An arginine juts from an alanine-rich helix of the target, a DUF3703 domain-containing protein. That helix, the short loop after it and nearby helices bearing more arginines formed the site for a series of nanobody variants. All structures and binding outcomes here came from computation, not measurement.

Target sequence: MPPALLEAFTAEMAAARAPGPVAQRWRAAERAHILSQPWPWPHARTHGVMLRLALRDRDVRETVGQLVRLAVAAPGSAAGKYPDGNTGRTRAGLTTPMPIPDDLAALLREAGVALRP

Starting nanobody: QVQLVESGGGLVQPGGSLRLSCAASGFNIKDYYMTWVRQAPGKGPEWIADIYGKVIINRDDSTKGRFTISRDNAKNTLYLQMTSLKPEDTALYYCTAHDPSPDWYDDPPDYRGPGTQVTVSS

Residues are numbered sequentially along each chain, not by an antibody scheme, and that arginine is target Arg17. Every replacement was made in the binder, on the best design so far, called the baseline.

## Candidate 1

Asp110 to Tyr changed a CDR3 residue resting against target Pro19. Predicted binding improved. The tyrosine covered target Ala18 as well as Pro19, and the backbone of binder Trp104 gained a hydrogen bond to target Arg52. A ring probably suited this nonpolar loop better than a carboxylate. Tyr110 joined the baseline.

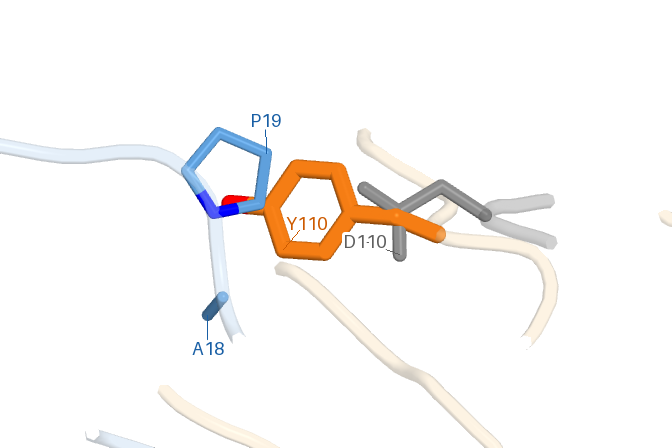
Asp110 to Tyr, with the old side chain gray, the new one orange, and target Ala18 and Pro19 blue. The close-ups each come from a single predicted structure, whose polar contacts are dashed; some don't hold up in repeat predictions, and the text doesn't count them.

## Candidate 2

Tyr33 to Trp in CDR1 came with Asp106 to Glu in CDR3. The tyrosine lay on target Ala11, Ala14 and Ala15, while the aspartate grazed Arg17 and Arg52. The pair came out behind in the prediction. Trp33 added target Ala18 and the Glu106 backbone bonded to Arg17, but CDR2 lost its contacts with target Glu7. The bulkier ring may have displaced that loop.

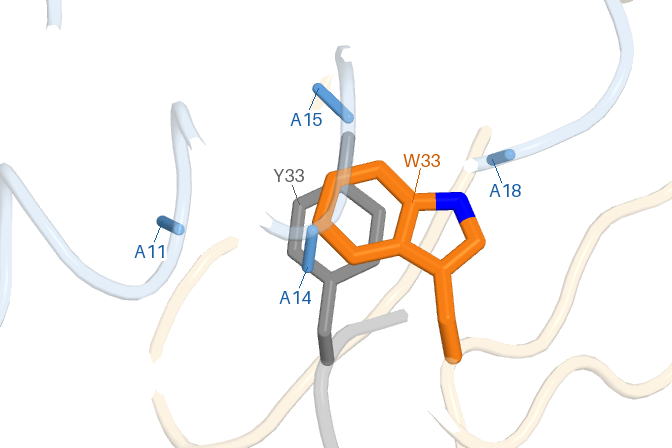
Tyr33 to Trp beside target Ala11, Ala14, Ala15 and Ala18.

## Candidate 3

His98 to Trp and Trp104 to Asp altered CDR3. The histidine had hydrogen-bonded to the target Ala14 backbone, and the tryptophan had leaned on target Arg45 and Gly48. Predicted binding was reduced. Trp98 touched Ala14 without that bond, and Asp104 made only a backbone hydrogen bond to target Arg17. Either loss could have mattered.

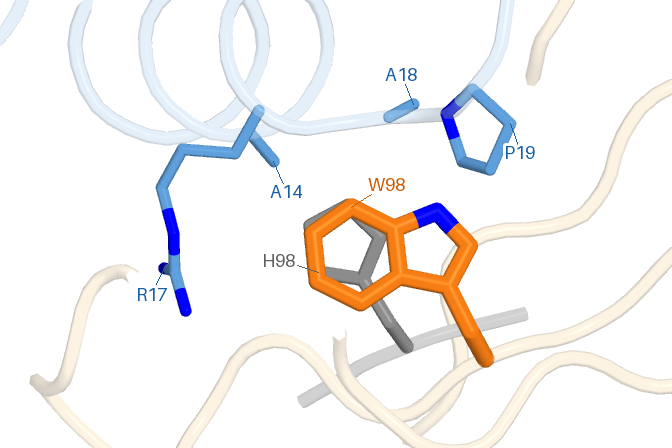
His98 to Trp near target Ala14, Arg17, Ala18 and Pro19.

## Candidate 4

Pro108 to Tyr replaced a CDR3 residue nestled against target Arg17. This was expected to hurt. The tyrosine found no lasting contact, and binder His98 lost its bond to target Ala14. Proline's compact, rigid ring probably helped shape the loop.

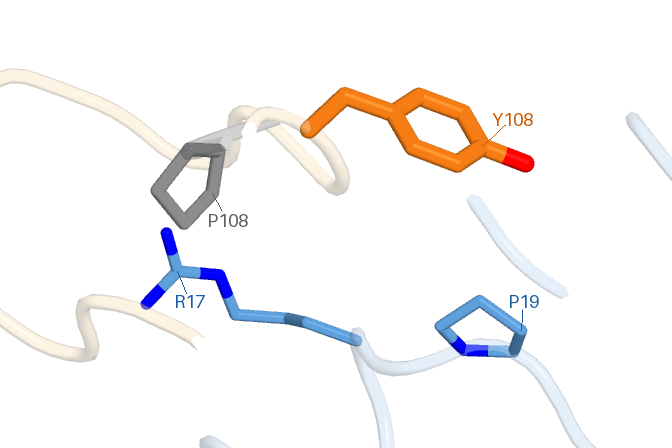
Pro108 to Tyr with target Arg17 and Pro19.

## Candidate 5

Asp103 to Ser changed a CDR3 residue that only brushed target Arg17. The replacement was predicted to destabilize the complex. The serine backbone bonded to Arg17, but binder Trp104 lost its bond to target Arg52. Removing a negative charge near several arginines may have been the cost.

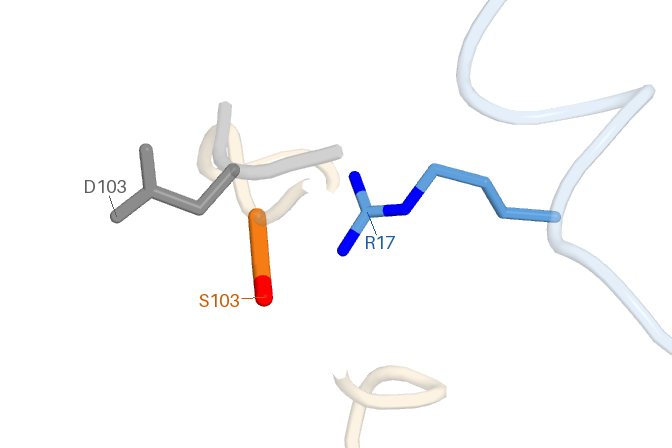
Asp103 to Ser beside target Arg17.

## Candidate 6

Tyr52 to Asn and Gly53 to Leu fell in CDR2, where the tyrosine met target Glu7 and Thr10 and the glycine skimmed Glu7. Predicted binding was greatly reduced. No reliable pose emerged, so contacts could not explain the result.

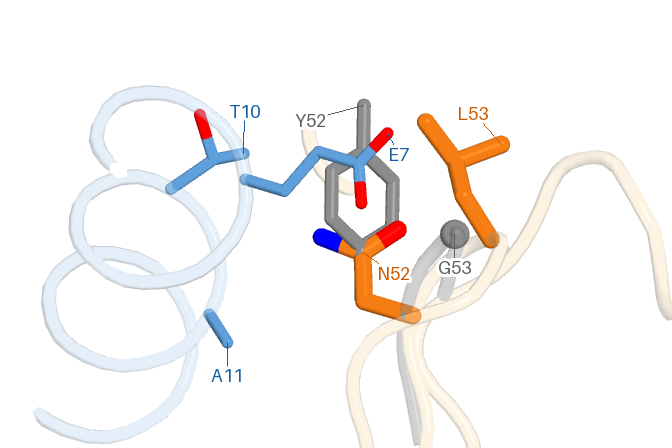
Tyr52 to Asn and Gly53 to Leu near target Glu7, Thr10 and Ala11.

## Candidate 7

Trp104 to Tyr was paired with Tyr110 to Asp. The old residues had covered target Arg45 and Gly48, and Ala18 and Pro19, respectively. This candidate fell behind in the prediction. Tyr104 scarcely reached target Arg17, Asp110 had no steady partner, and binder Asp107 lost its salt bridge to target Arg52. Uncovering both patches likely contributed.

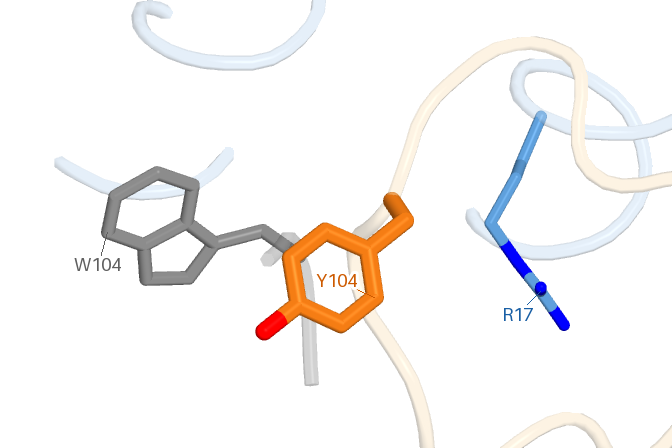
Trp104 to Tyr near target Arg17, with the old binder overlaid on the new pose.

## Candidate 8

Tyr105 to Glu and Asp107 to Trp changed CDR3. The tyrosine had grazed target Arg52, while the aspartate formed salt bridges with Arg52 and Arg56. Together they reduced predicted binding. The Glu105 backbone bonded to target Arg52, and Trp107 lay against target Ala16, Arg17, Arg25 and Arg56. Broader packing apparently could not replace the charge pairing.

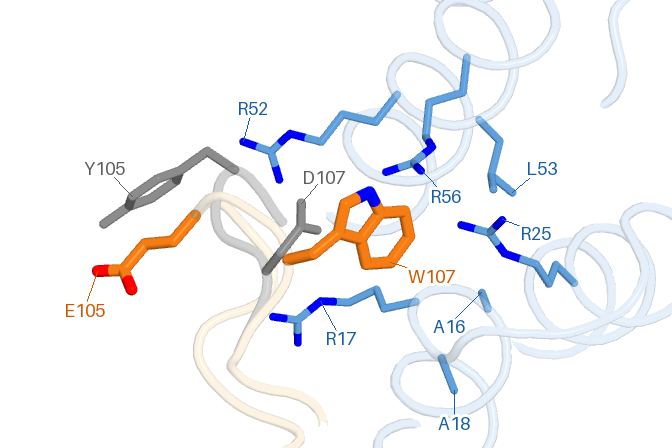
Asp107 to Trp and Tyr105 to Glu among target residues including Arg17, Arg52 and Arg56.

## Candidate 9

Tyr33 to Thr and Asp106 to Pro replaced the ring over the target's alanines and a faint contact with its Arg17 and Arg52. Predicted binding was essentially unchanged, and the baseline stayed. Thr33 just reached target Ala14, and Pro106 touched nothing consistently. New contacts from binder Ile57 and Arg59 may have offset the losses.

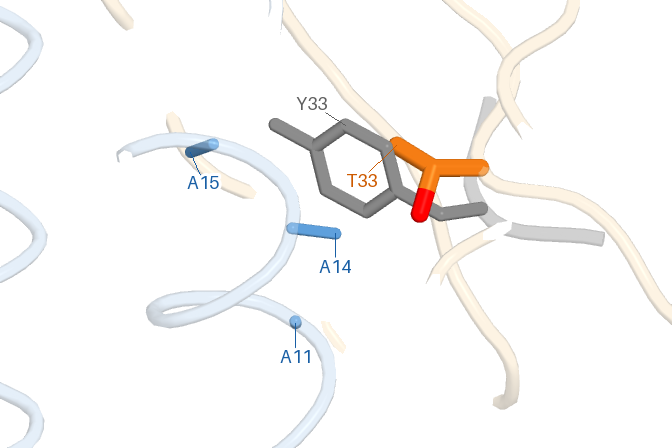
Tyr33 to Thr beside target Ala11, Ala14 and Ala15.

## Candidate 10

Ser101 to Gly, at a CDR3 position without a steady partner, accompanied Pro108 to Arg, where proline had met target Arg17. The combination was expected to hurt. The Gly101 backbone bonded to Arg17, but Arg108 made no stable contact, and binder Tyr52 and Lys54 left target Glu7. A looser loop or charge repulsion could have been responsible.

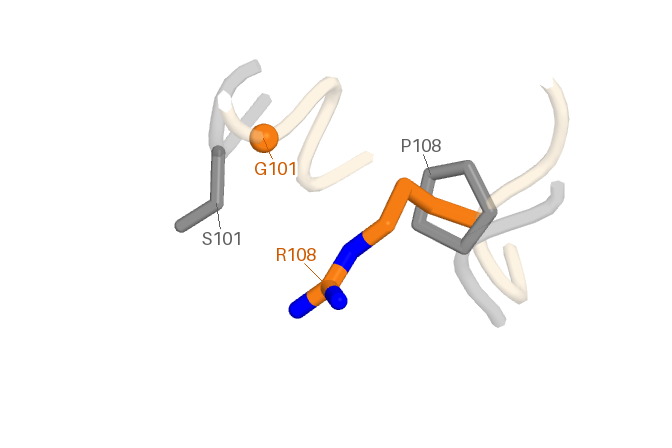
Ser101 to Gly and Pro108 to Arg, with the old binder overlaid on the new pose.

## Candidate 11

Trp104 to Pro and Tyr110 to Arg exchanged the rings lying on target Arg45 and Gly48 and on Ala18 and Pro19. The candidate came out far behind in the prediction. Its placement was too uncertain to read contacts, though losing both aromatic surfaces was a plausible cause.

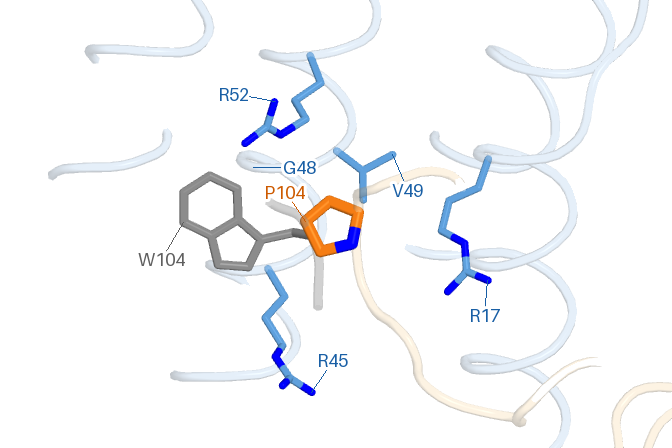
Trp104 to Pro with target Arg17, Arg45, Gly48, Val49 and Arg52.

## Candidate 12

Tyr33 to Phe came with Asp106 to Glu. The tyrosine had covered target Ala11, Ala14 and Ala15, and the aspartate had brushed Arg17 and Arg52. The pair was predicted to stabilize the complex, and both entered the baseline. Phe33 kept the alanine contacts, the Glu106 backbone bonded to target Arg17, and binder Arg59 engaged target Gln24. Candidate 2 differed only in having Trp33, so this patch apparently accommodated the smaller ring better.

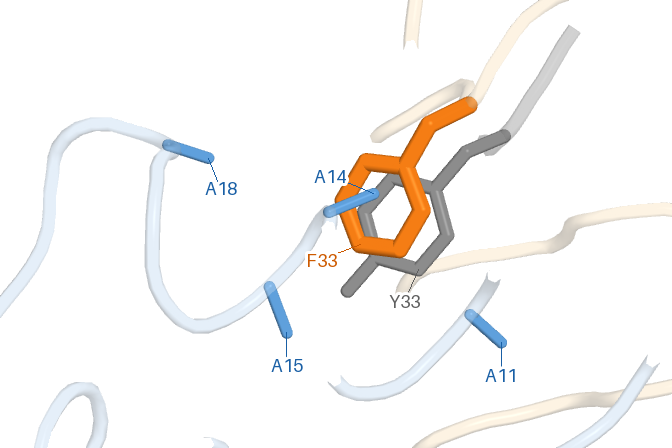
Tyr33 to Phe beside target Ala11, Ala14, Ala15 and Ala18.

## Candidate 13

Phe33 to Tyr, over the target's alanines, was combined with Asp103 to Tyr, where the aspartate now formed a salt bridge with target Arg45. Predicted binding dropped sharply. Tyr33 kept the same contacts, while Tyr103 retained a backbone bond to target Arg17 but lost the bridge. As with Ser103, the missing charge was a likely factor, though not isolated here.

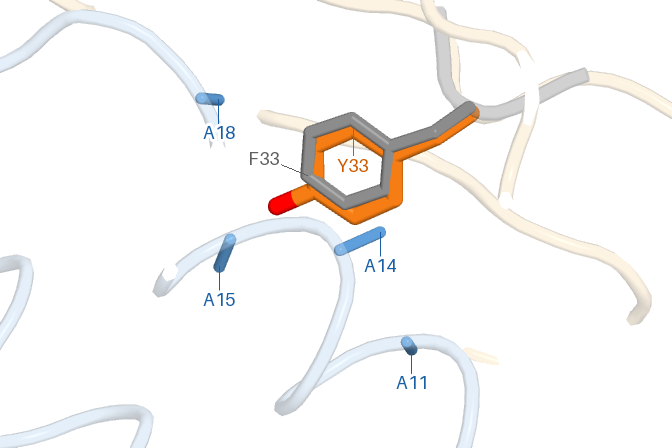
Phe33 to Tyr beside target Ala11, Ala14, Ala15 and Ala18.

## Candidate 14

Arg59 to Leu in CDR2 and Pro100 to Asn in CDR3 replaced residues touching target Gln24 and Thr10, respectively. They were expected to hurt considerably. Leu59 hardly reached Gln24, Asn100 shifted to target Ala14, and binder Pro102 lost its backbone bond to target Arg17. Shorter reach and a less rigid CDR3 may both have counted.

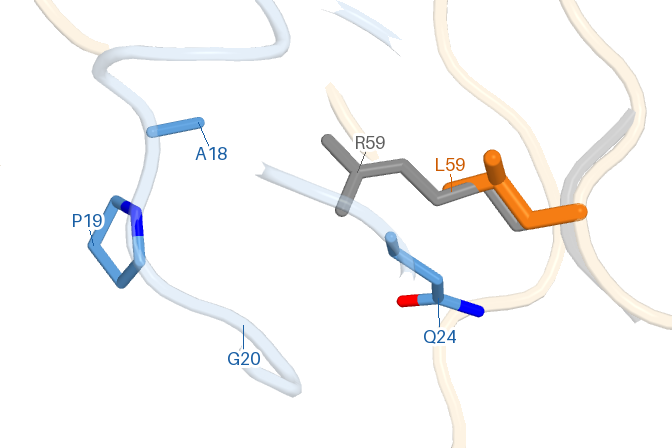
Arg59 to Leu near target Ala18, Pro19, Gly20 and Gln24.

## Candidate 15

Phe33 to Leu and His98 to Gln both faced the target's alanines, the phenylalanine on Ala11, Ala14 and Ala15 and the histidine on Ala14 and Ala18. The pair came out ahead in the prediction and became the baseline. Leu33 retained target Ala14 and Ala15, Gln98 hydrogen-bonded to the backbones of Ala14 and Ala18, and binder Ile57 reached target Glu12. A flexible amide probably suited backbone left accessible by small side chains.

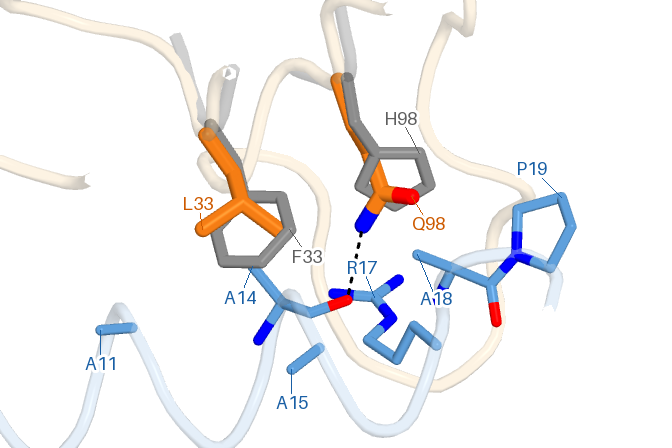
Phe33 to Leu and His98 to Gln with target residues including Ala14, Ala15 and Ala18.

## Candidate 16

Leu33 to Phe, over target Ala14 and Ala15, came with Asn58 to Gln, at a CDR2 position lacking steady contact. Predicted binding held about level, and neither was kept. Phe33 regained target Ala11, Gln58 stayed unengaged, and binder Ile57 lost target Glu12. This hinted that Gln98 mattered more than Leu33 in the preceding gain.

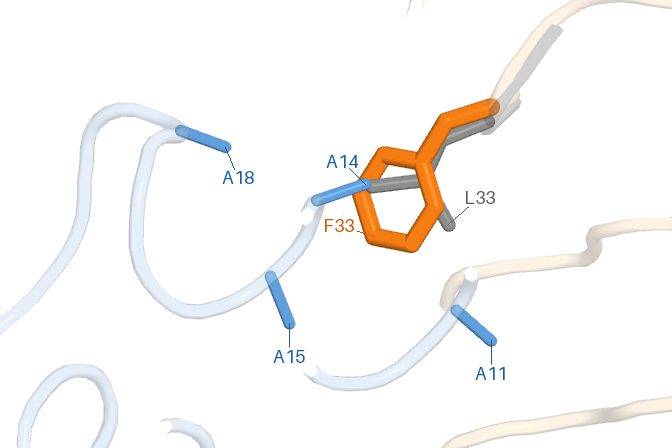
Leu33 to Phe beside target Ala11, Ala14, Ala15 and Ala18.

## Candidate 17

Tyr52 to Thr was paired with Trp104 to Glu. The tyrosine had spanned target Glu7, Thr10 and Ala11, and the tryptophan target Arg45, Gly48, Val49, Arg52 and Leu70. The pair was predicted to destabilize the complex severely. Thr52 kept only Ala11, and Glu104 formed a salt bridge with Arg45 while binder Asp103 lost its own. Trading bridges seemingly did little to repay the lost packing.

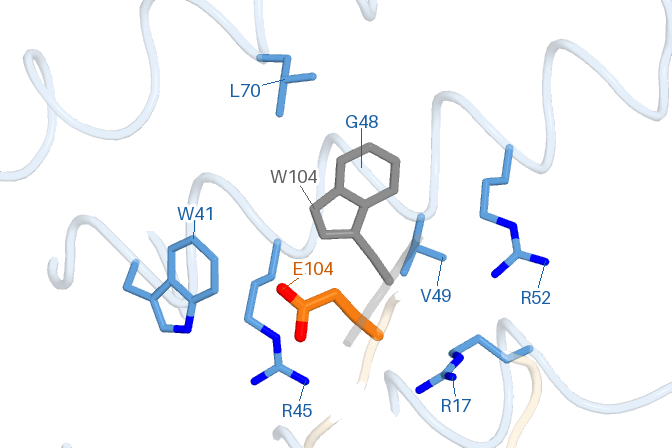
Trp104 to Glu among target residues including Arg45, Gly48, Val49, Arg52 and Leu70.

## What the predictions favored

Candidate 15 was the best overall, carrying Tyr33 to Leu, His98 to Gln, Asp106 to Glu and Asp110 to Tyr. Its predicted binding was greatly improved over the start, with moderate confidence in the modelled interface.

Final nanobody: QVQLVESGGGLVQPGGSLRLSCAASGFNIKDYLMTWVRQAPGKGPEWIADIYGKVIINRDDSTKGRFTISRDNAKNTLYLQMTSLKPEDTALYYCTAQDPSPDWYEDPPYYRGPGTQVTVSS

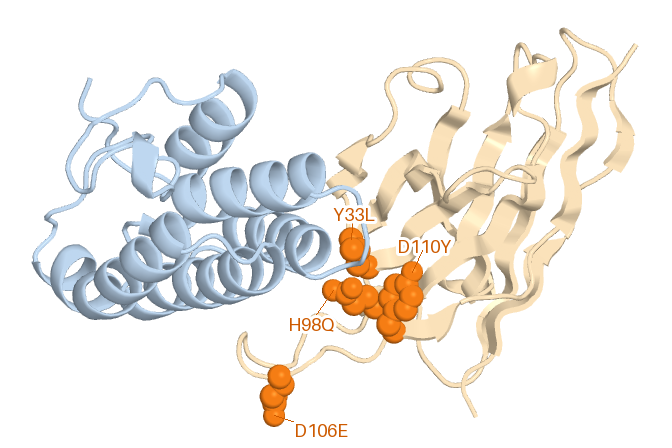
The final complex, with the target pale blue, the binder pale orange and side chains differing from the start as orange spheres.

The predictions favored a binder with Leu or Phe at 33 over the target's alanines, and Gln98 bonding to the backbone beside them. They favored aromatic packing by Tyr52 on that helix, Trp104 around target Gly48, and Tyr110 on target Pro19, which the unvaried framework Trp47 also touched. Binder Asp103 and Asp107 paired with target arginines, Arg59 reached target Gln24, and a proline-rich CDR3 offered its backbone to target Arg17.

They disfavored Trp at 33 and the tested replacements of Asp103 and Pro108. Less certainly, because the replacements came in pairs, they also argued against Trp at 98 and against giving up Tyr52, Arg59, Pro100, Trp104 or Asp107.